# Stepwise Redesign of an Antibody Fv against a CspA-Family Cold Shock Protein

The target was a cold shock protein of the CspA family, and the binder was an antibody Fv made of one heavy-chain and one light-chain variable domain.

Target sequence: MERNFIAEEIRKGDITQIDFENGQGIIIDENGQDIHFQLGDVDDQITLNSKITFEIELHERGLMAVNVKLEREEVKV

Starting design: VH: EVQLQQSGAEIVRSGASVKLSCAASGFNYHYEVLHWVKQRPEQGLEWIGWIVLGENMMAYAPKFQGKATMTADTSSNTAYLQLSRLTSEDTAVYFCNGLEEPPFGPLTIYWGQGTTLTVSS VL: DVLMTQTPLSLPVSLGDQASISCRSSQSLLNSYGNTSLEWYLQKPGQSPKLLIYKVSNRASGVPDRFSGSGSGTDFTLKISRVEAEDLGVYYCFQILGDRGTFGGGTKLEIK

In silico complex, binder last:
């Protein structure tokens, strides 16, 4: 069984590029670092400069942003 | 310019420990994945593991669990490989390597120059 | 653990010959994303390894087009269309599946 490593810490960033034809994009995180993500894995409607949260996962030689979601305010109950 | 600069050659007694370093320059360095590789004369390349600079993420080949300990210092962009309870089997050249992926065009893997470890009896 | 079996162990050639080197894995290298991370390296005496091919068939930066990679699943091949003196050395395949990597045992390309 293939095992992928996901760091559990939730990260914040902004979407800086979207390539709709190739189904990919780039996030800049809070440290100013770029990380790639796949559009097909995002359920939310996102655009350039969307504020998002994500986790990181090892994909082969590098890290990929996964579980990319629009940043949401704390839920009040 | 990306560079991986490894620490100098070591001669260490059997039973001791040693800590080798791999300093990265030219890239910043959360999310960089560095691999460690061992090469004995005549046995080829052996994969030791990977460590992510800036994150607490790593994995080891089963053969090196308990022998090798990888750590990193993100403020200096340096990865470390500690080898414990040294024997003659640990005499080898140790390499680090990392990915460089440009925005367009083909990628490459940068390799450090290697560190020669000699374990004396 | 994924085992990589590389053949032949030694490949004597004349300059200008075509050369072919094989790697076989103990399980499919196709990952859950539909990608295969299979790399080829050349190491010349006294040097660090140099990446030739990544993801089965993509040439790394600066690698001449006489090098080509192919394969899928468990069977992979590196071909050199016209061997030059600078191509001599030891070739390794390397796989990454999930969070673990494995090198093949190496193939020495040498002059007859």
């Amino acid at each position: 069984m293939e095992r992928n490593f996901i760091a559990e810490e939730i990260r914040k960033g902004d979407i800086t590029q979207i390539d709709f034809e190739n189904g990919q994009g780039i996030i800049i995180d809070e440290n100013g670092q770029d990380i790639h993500f796949q559009l097909g894995d995002v359920d939310d409607q996102i655009t350039l400069n969307s504020k998002i949260t994500f986790e990181i996962e090892l994909h082969e030689r590098g890290l990929m942003a996964v579980n990319v979601k629009l940043e949401r305010e704390e839920v009040k109950v | 310019e990306v560079q991986l600069q490894q620490s100098g050659a070591e001669i260490v007694r059997s039973g001791a420990s040693v800590k080798l370093s791999c300093a990265a320059s030219g890239f910043n360095y959360h999310y960089e994945v560095l691999h460690w590789v061992k090469q004995r004369p005549e046995q080829g390349l052996e994969w030791i593991g990977w460590i992510v600079l800036g994150e607490n993420m790593m994995a080891y080949a089963p053969k090196f669990q308990g022998k090798a300990t990888m750590t990193a210092d993100t403020s200096s962009n340096t990865a470390y490989l500690q080898l414990s309870r040294l024997t003659s089997e640990d005499t080898a050249v140790y390499f680090c390597n990392g990915l460089e992926e440009p925005p367009f065009g083909p990628l490459t893997i940068y390799w450090g120059q290697g560190t020669t470890l000699t374990v004396s009896s | 653990d994924v085992l990589m079996t590389q053949t032949p162990l030694s490949l004597p050639v004349s300059l200008g010959d075509q050369a072919s080197i094989s790697c076989r894995s103990s399980q499919s290298l196709l990952n859950s994303y539909g990608n295969t991370s299979l790399e080829w390296y050349l190491q010349k005496p006294g040097q660090s390894p140099k990446l030739l091919i990544y993801k089965v068939s993509n040439r790394a930066s600066g690698v001449p087009d006489r090098f080509s990679g192919s394969g899928s699943g468990t069977d992979f091949t590196l071909k050199i269309s016209r061997v030059e003196a600078e191509d001599l050395g030891v070739y390794y395949c390397f796989q990454i599946l999930g969070d673990r990597g494995t090198f093949g045992g190496g193939t020495k390309l040498e002059i007859k």

Every structure and every effect reported here was computed, the effects resting on how a structure prediction model scored the interface, and nothing was measured. Residues are numbered sequentially along each chain as shown.

## 1. Heavy-chain P103I + light-chain Y33R

For this binder, heavy-chain P103I + light-chain Y33R was predicted to help binding, and both substitutions entered the baseline. Heavy-chain P103, in CDR-H3, had made no lasting contact with the target. I103 lay against target G25 and I26, and its backbone hydrogen-bonded to Q24. In CDR-L1, light-chain Y33 had hydrogen-bonded to target E57 and H59; R33 kept contact with H59 and formed a salt bridge with E60. A new hydrophobic contact and a new charge pair plausibly both contributed, but the step did not separate them.

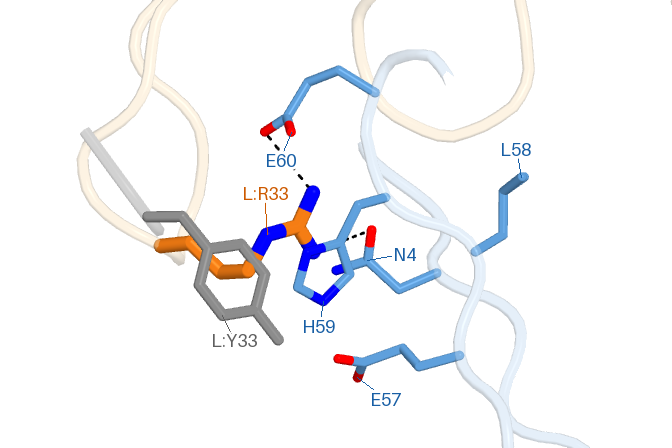
Close-up of light-chain Y33R near target residues N4, E57, L58, H59 and E60, with the old side chain in gray, the new one in orange and the target in blue. In every panel, a dashed line is a polar contact in that particular model; the description keeps to bonds found in a majority of the models.

## 2. Heavy-chain Y31D + light-chain D99Q

Binding with heavy-chain Y31D + light-chain D99Q was predicted to worsen, so the baseline stood. Heavy-chain Y31, in CDR-H1, had hydrogen-bonded to target D29 and touched Q33, D34, I35, I56 and L63. D31 gained a salt bridge with R11 but kept only Q33 and L63 as packing partners. In CDR-L3, light-chain Q99 gave up the salt bridge of D99 with target R3, though it hydrogen-bonded to N4 and to the backbones of R3 and L58. A likely reason is that the small, charged aspartate could not replace the broad contact of the tyrosine ring.

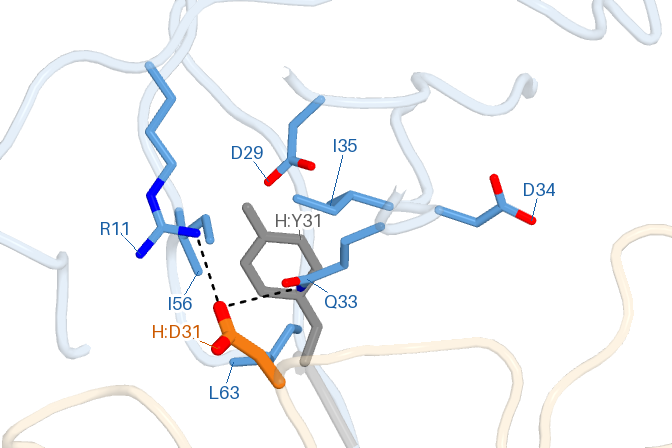
Close-up of heavy-chain Y31D near target residues R11, D29, Q33, D34, I35, I56 and L63.

## 3. Heavy-chain E101N + light-chain G101A

Affinity after heavy-chain E101N + light-chain G101A was predicted to stand above that of the baseline, which took up both substitutions. Heavy-chain residue 101, in CDR-H3, hydrogen-bonded to target H36 through its backbone both before and after. Light-chain residue 101, in CDR-L3, had no lasting target contact in either form. Small shifts appeared elsewhere, including a backbone-to-backbone hydrogen bond between heavy-chain Y31 and target L63. The contacts at the substituted positions did not explain the gain.

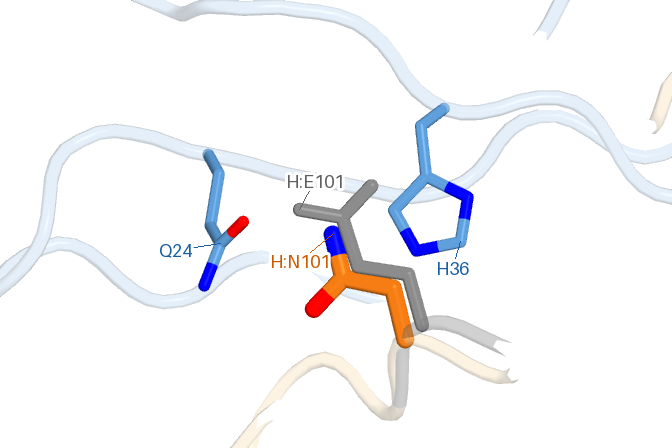
Close-up of heavy-chain E101N near target residues Q24 and H36.

## 4. Heavy-chain H30Y + heavy-chain E100Y

For this binder, heavy-chain H30Y + heavy-chain E100Y was predicted to help binding, and both tyrosines were carried forward. Residue 30, in CDR-H1, rested against target Q33 as histidine and again as tyrosine. Residue 100, in CDR-H3, had no lasting contact with the target in either form. Light-chain R33 gained a hydrogen bond to target N4, but the direct contacts of the new side chains left the improvement largely unexplained.

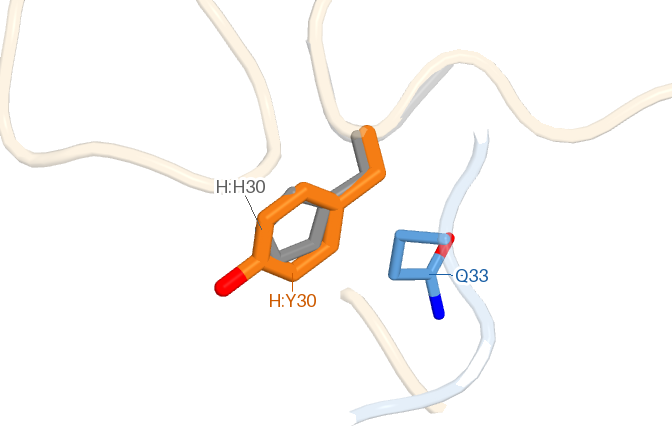
Close-up of heavy-chain H30Y near target residue Q33.

## 5. Heavy-chain N28Y + heavy-chain Y30K

Binding with heavy-chain N28Y + heavy-chain Y30K was predicted to worsen, and neither substitution was kept. Both positions lie in CDR-H1. N28 had only grazed target Q33, whereas Y28 made firmer contact with it. K30 retained the Q33 contact of Y30 and added a salt bridge with target D29, but it also came close to R11, another positive charge. Repulsion from R11 may have offset the new charge pair.

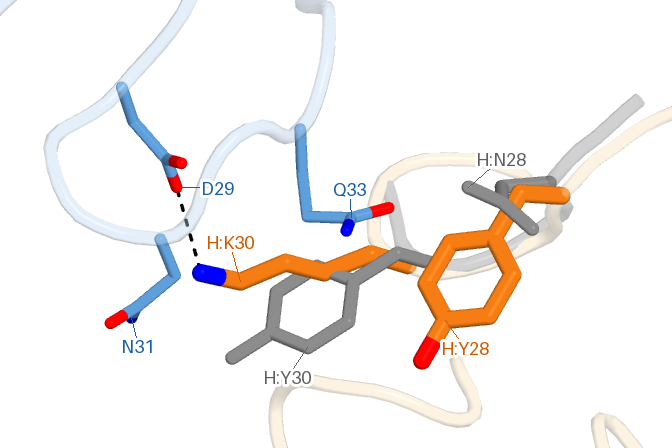
Close-up of heavy-chain Y30K and N28Y near target residues D29, N31 and Q33.

## 6. Heavy-chain N28D + heavy-chain Y31F

Affinity after heavy-chain N28D + heavy-chain Y31F was predicted to stand below that of the baseline, which was left unchanged. D28 made only a marginal contact with target D34, in place of the equally slight touch of N28 on Q33. The larger change was at residue 31. Y31 had hydrogen-bonded to target R11 and D29 and lain against D29, Q33, D34, I35 and L63; F31 kept no lasting contact. Phenylalanine lacks the hydroxyl group of tyrosine, so the loss of its hydrogen bonds probably mattered.

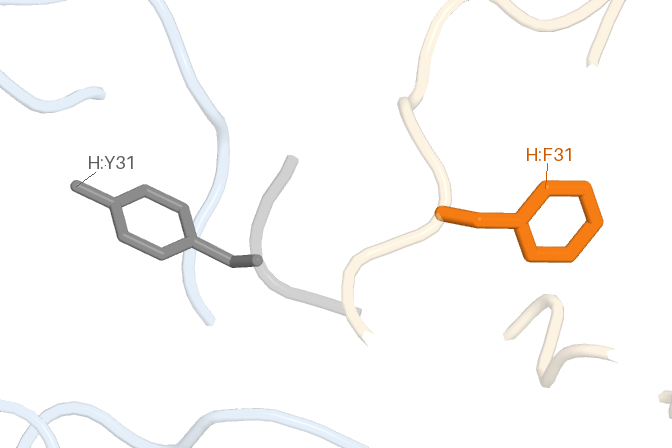
Close-up of heavy-chain Y31F, with the old binder laid onto the new pose and no target residue close enough to be drawn.

## 7. Heavy-chain Y31E + light-chain R33W

For this binder, heavy-chain Y31E + light-chain R33W was predicted to hinder binding severely, and the baseline was retained. E31 still met target I35 and L63, but it lost the tyrosine's hydrogen bonds to R11 and D29 and placed a negative charge close to D29. Light-chain W33 touched N4, E57, H59 and E60 and hydrogen-bonded to E57, while giving up the salt bridge of R33 with E60. Repulsion between E31 and D29 is a plausible part of the large loss, although the tryptophan may have shared in it.

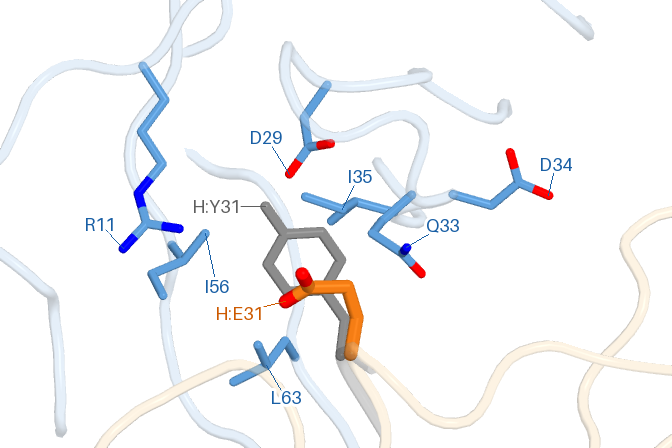
Close-up of heavy-chain Y31E near target residues R11, D29, Q33, D34, I35, I56 and L63.

## 8. Heavy-chain I103T + light-chain F94W

Binding with heavy-chain I103T + light-chain F94W was predicted to worsen, and the baseline kept I103 and F94. I103 had nestled among target D19, Q24, G25 and I26. T103 touched only Q17 and I26, though it gained a hydrogen bond to Q17 and a backbone one to Q24. In CDR-L3, light-chain W94 met target R61 more fully than F94 had. The smaller, more polar threonine probably gave up useful hydrophobic contact.

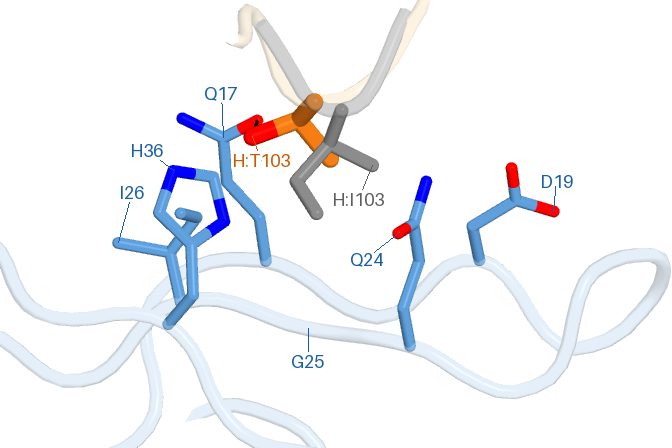
Close-up of heavy-chain I103T near target residues Q17, D19, Q24, G25, I26 and H36.

## 9. Heavy-chain Y30M + heavy-chain V33Y

Affinity after heavy-chain Y30M + heavy-chain V33Y was predicted to stand about level with that of the baseline, and neither substitution was adopted. M30 preserved the contact with target Q33. V33, also in CDR-H1, had touched target R61 and G62 and shared a backbone-to-backbone hydrogen bond with R61. Y33 kept all of this, reached H59 and E60, and hydrogen-bonded to the backbone of H59. Why these additions brought no predicted gain was not evident from the contacts.

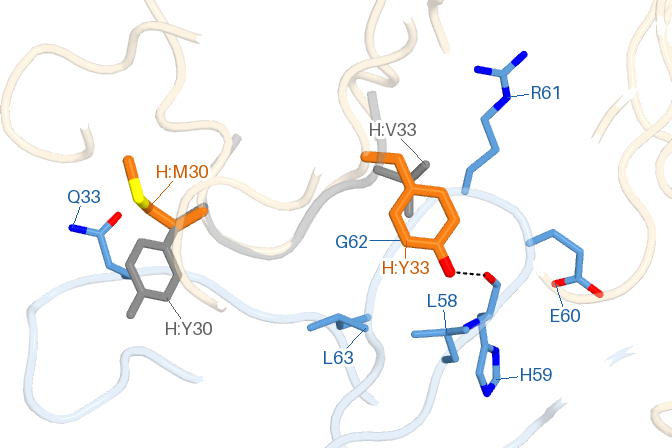
Close-up of heavy-chain V33Y and Y30M near target residues Q33, L58, H59, E60, R61, G62 and L63.

## 10. Heavy-chain V33T + heavy-chain I103F

For this binder, heavy-chain V33T + heavy-chain I103F was predicted to help binding, and both substitutions joined the baseline. T33 kept the backbone pairing with target R61 and added a side-chain hydrogen bond to the R61 backbone, at the cost of contact with G62. F103 held the contacts of I103 with D19, Q24, G25 and I26 and extended them to Q17 and I18. The larger aromatic side chain probably covered more of this surface, but the share owed to T33 remained open.

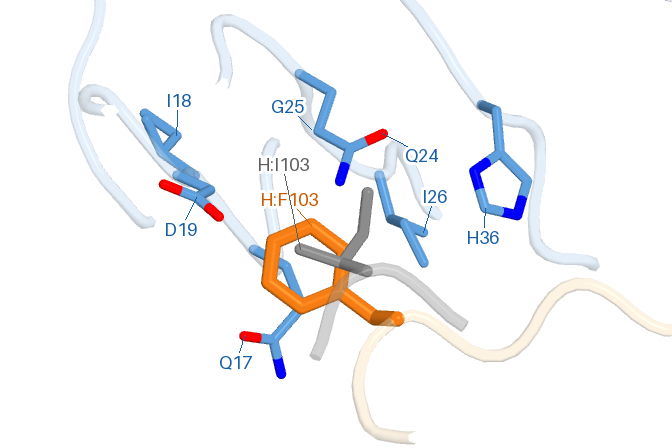
Close-up of heavy-chain I103F near target residues Q17, I18, D19, Q24, G25, I26 and H36.

## 11. Heavy-chain H35Q + heavy-chain L99Y

Binding with heavy-chain H35Q + heavy-chain L99Y was predicted to worsen, so H35 and L99 stayed in the baseline. Q35, in CDR-H1, touched target R61 as faintly as H35 had, and Y99, in CDR-H3, still lay against R61. The losses were at neighboring positions: heavy-chain N97 lost its hydrogen bond to R61, and I109 lost its contact there. The bulkier tyrosine may have disturbed this cluster.

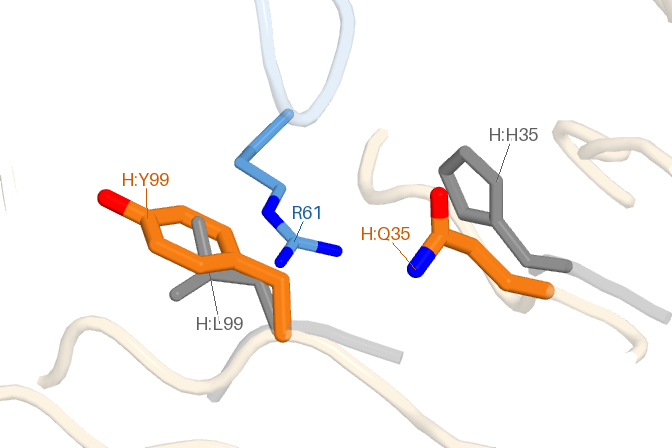
Close-up of heavy-chain L99Y and H35Q near target residue R61.

## 12. Light-chain R33S + light-chain L97Y

Affinity after light-chain R33S + light-chain L97Y was predicted to stand about level with that of the baseline, which kept R33 and L97. S33 lost every lasting contact of R33, including the hydrogen bond to target N4 and the salt bridge with E60. In CDR-L3, Y97 kept the contact of L97 with E2, added M1 and hydrogen-bonded to the E2 backbone. Gains at residue 97 may have balanced the losses at residue 33.

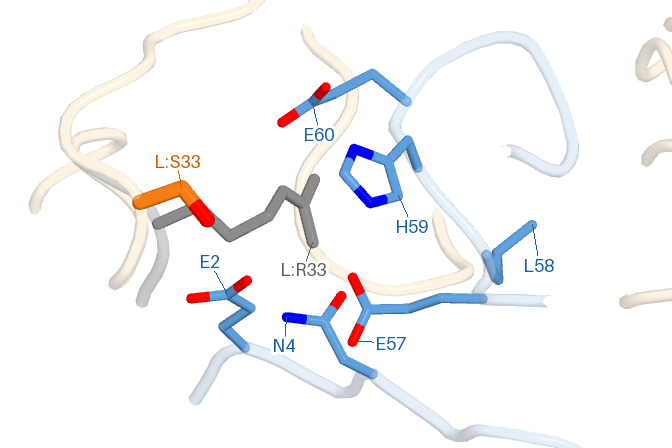
Close-up of light-chain R33S near target residues E2, N4, E57, L58, H59 and E60.

## 13. Heavy-chain Y31L + heavy-chain F103S

For this binder, heavy-chain Y31L + heavy-chain F103S was predicted to hinder binding severely, and the baseline was unchanged. L31 kept target I35 and L63 but lost the hydrogen bond to D29 and the contacts with D29, Q33 and D34. S103 barely reached H36, whereas F103 had covered Q17, I18, D19, Q24, G25 and I26. Replacing two aromatic side chains with smaller ones probably removed much of the contact surface, though the two losses could not be weighed separately.

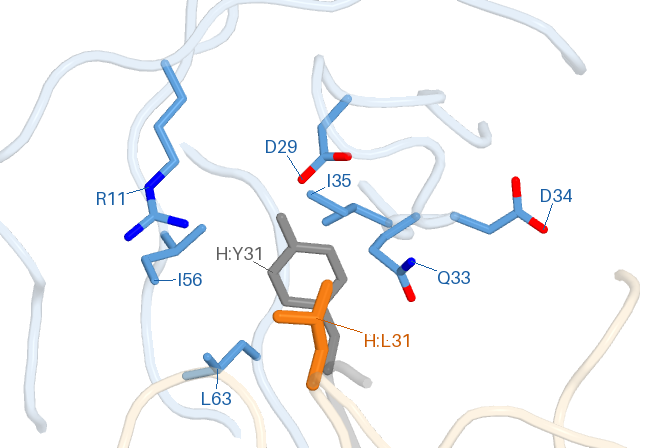
Close-up of heavy-chain Y31L near target residues R11, D29, Q33, D34, I35, I56 and L63.

## 14. Heavy-chain E32Q + heavy-chain T33V

Binding with heavy-chain E32Q + heavy-chain T33V was predicted to worsen, and E32 and T33 were retained. Residue 32, in CDR-H1, made the same marginal contact with target R61 and G62 in both forms. V33 touched R61 and G62 but lost both hydrogen bonds that T33 had made with the R61 backbone. Valine's side chain cannot hydrogen-bond, which may account for part of the decline.

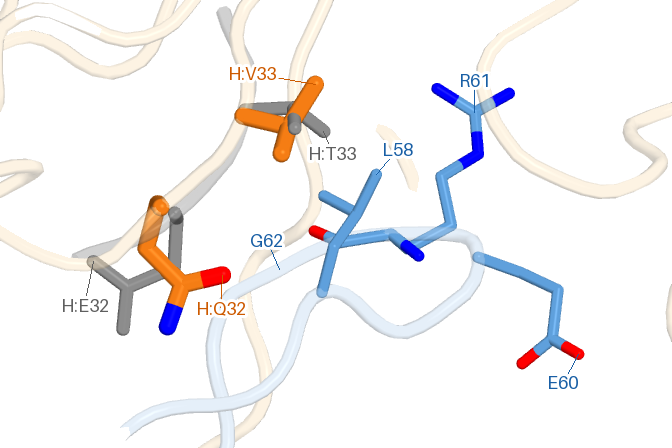
Close-up of heavy-chain T33V and E32Q near target residues L58, E60, R61 and G62.

## 15. Heavy-chain Y30R + heavy-chain L99P

Affinity after heavy-chain Y30R + heavy-chain L99P was predicted to stand below that of the baseline, and neither substitution was accepted. R30 still touched target Q33 but lost the hydrogen bond of Y30 to N31. P99 kept its contact with R61. Nearby, the backbone hydrogen bond from heavy-chain N101 to H36 disappeared, and F103 exchanged Q17 for H36 and G62. These lost hydrogen bonds may have contributed to the decline.

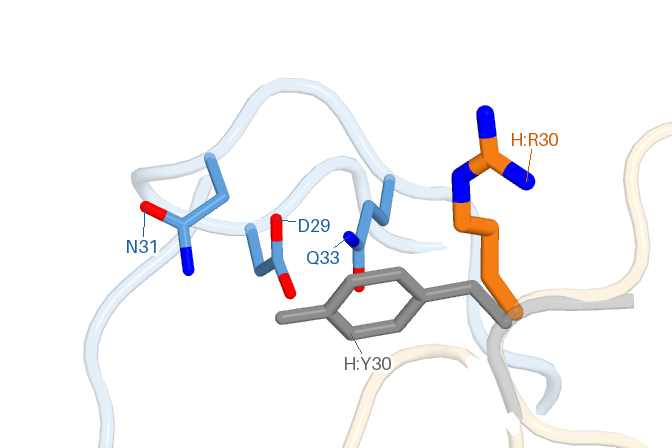
Close-up of heavy-chain Y30R near target residues D29, N31 and Q33.

## The final design

The best design was the baseline established at step 10, predicted to bind far better than the starting design. It carried heavy-chain H30Y, V33T, E100Y, E101N and P103F, with light-chain Y33R and G101A.

Final design: VH: EVQLQQSGAEIVRSGASVKLSCAASGFNYYYETLHWVKQRPEQGLEWIGWIVLGENMMAYAPKFQGKATMTADTSSNTAYLQLSRLTSEDTAVYFCNGLYNPFFGPLTIYWGQGTTLTVSS VL: DVLMTQTPLSLPVSLGDQASISCRSSQSLLNSRGNTSLEWYLQKPGQSPKLLIYKVSNRASGVPDRFSGSGSGTDFTLKISRVEAEDLGVYYCFQILGDRATFGGGTKLEIK

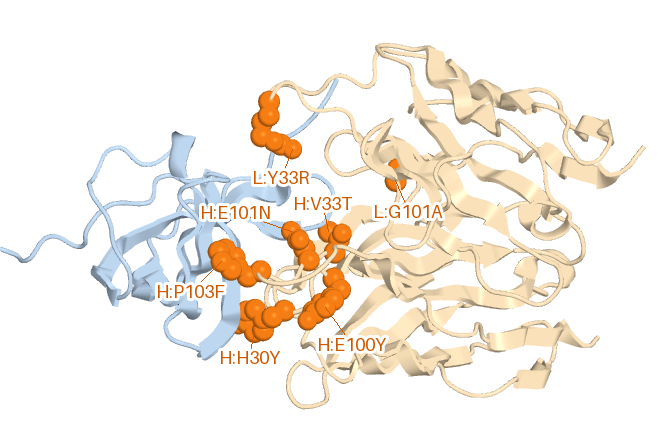
The whole final complex, with the target in pale blue, the binder in pale orange and the side chains that differ from the start as orange spheres.

## What this target wants from a binder

The predictions favored a large hydrophobic side chain at heavy-chain 103, facing target Q17 to I26. Isoleucine and then phenylalanine appeared in improved designs, while threonine and serine appeared in weaker ones, always alongside a second substitution. At heavy-chain 31 they favored tyrosine, which combines an aromatic ring with hydrogen bonding beside D29. Aspartate, phenylalanine, glutamate and leucine all accompanied predicted losses, so acids and side chains that cannot hydrogen-bond are best avoided there.

Heavy-chain 33 seemed to suit threonine, which bonds to the R61 backbone; tyrosine was tolerated in its pairing. At heavy-chain 30, tyrosine was favored over lysine and arginine, and methionine roughly held level. Leucine at heavy-chain 99 was best left alone, since tyrosine and proline both coincided with losses.

Charge also needs matching. In the final model, heavy-chain E55 paired with target R11, light-chain E39 with R61, and light-chain D99 with R3. Light-chain R33 paired with E60, but its loss was tolerated when L97Y came with it, so it looks helpful rather than essential. Because every step combined two substitutions, these preferences remain predictions about pairs as much as about single residues.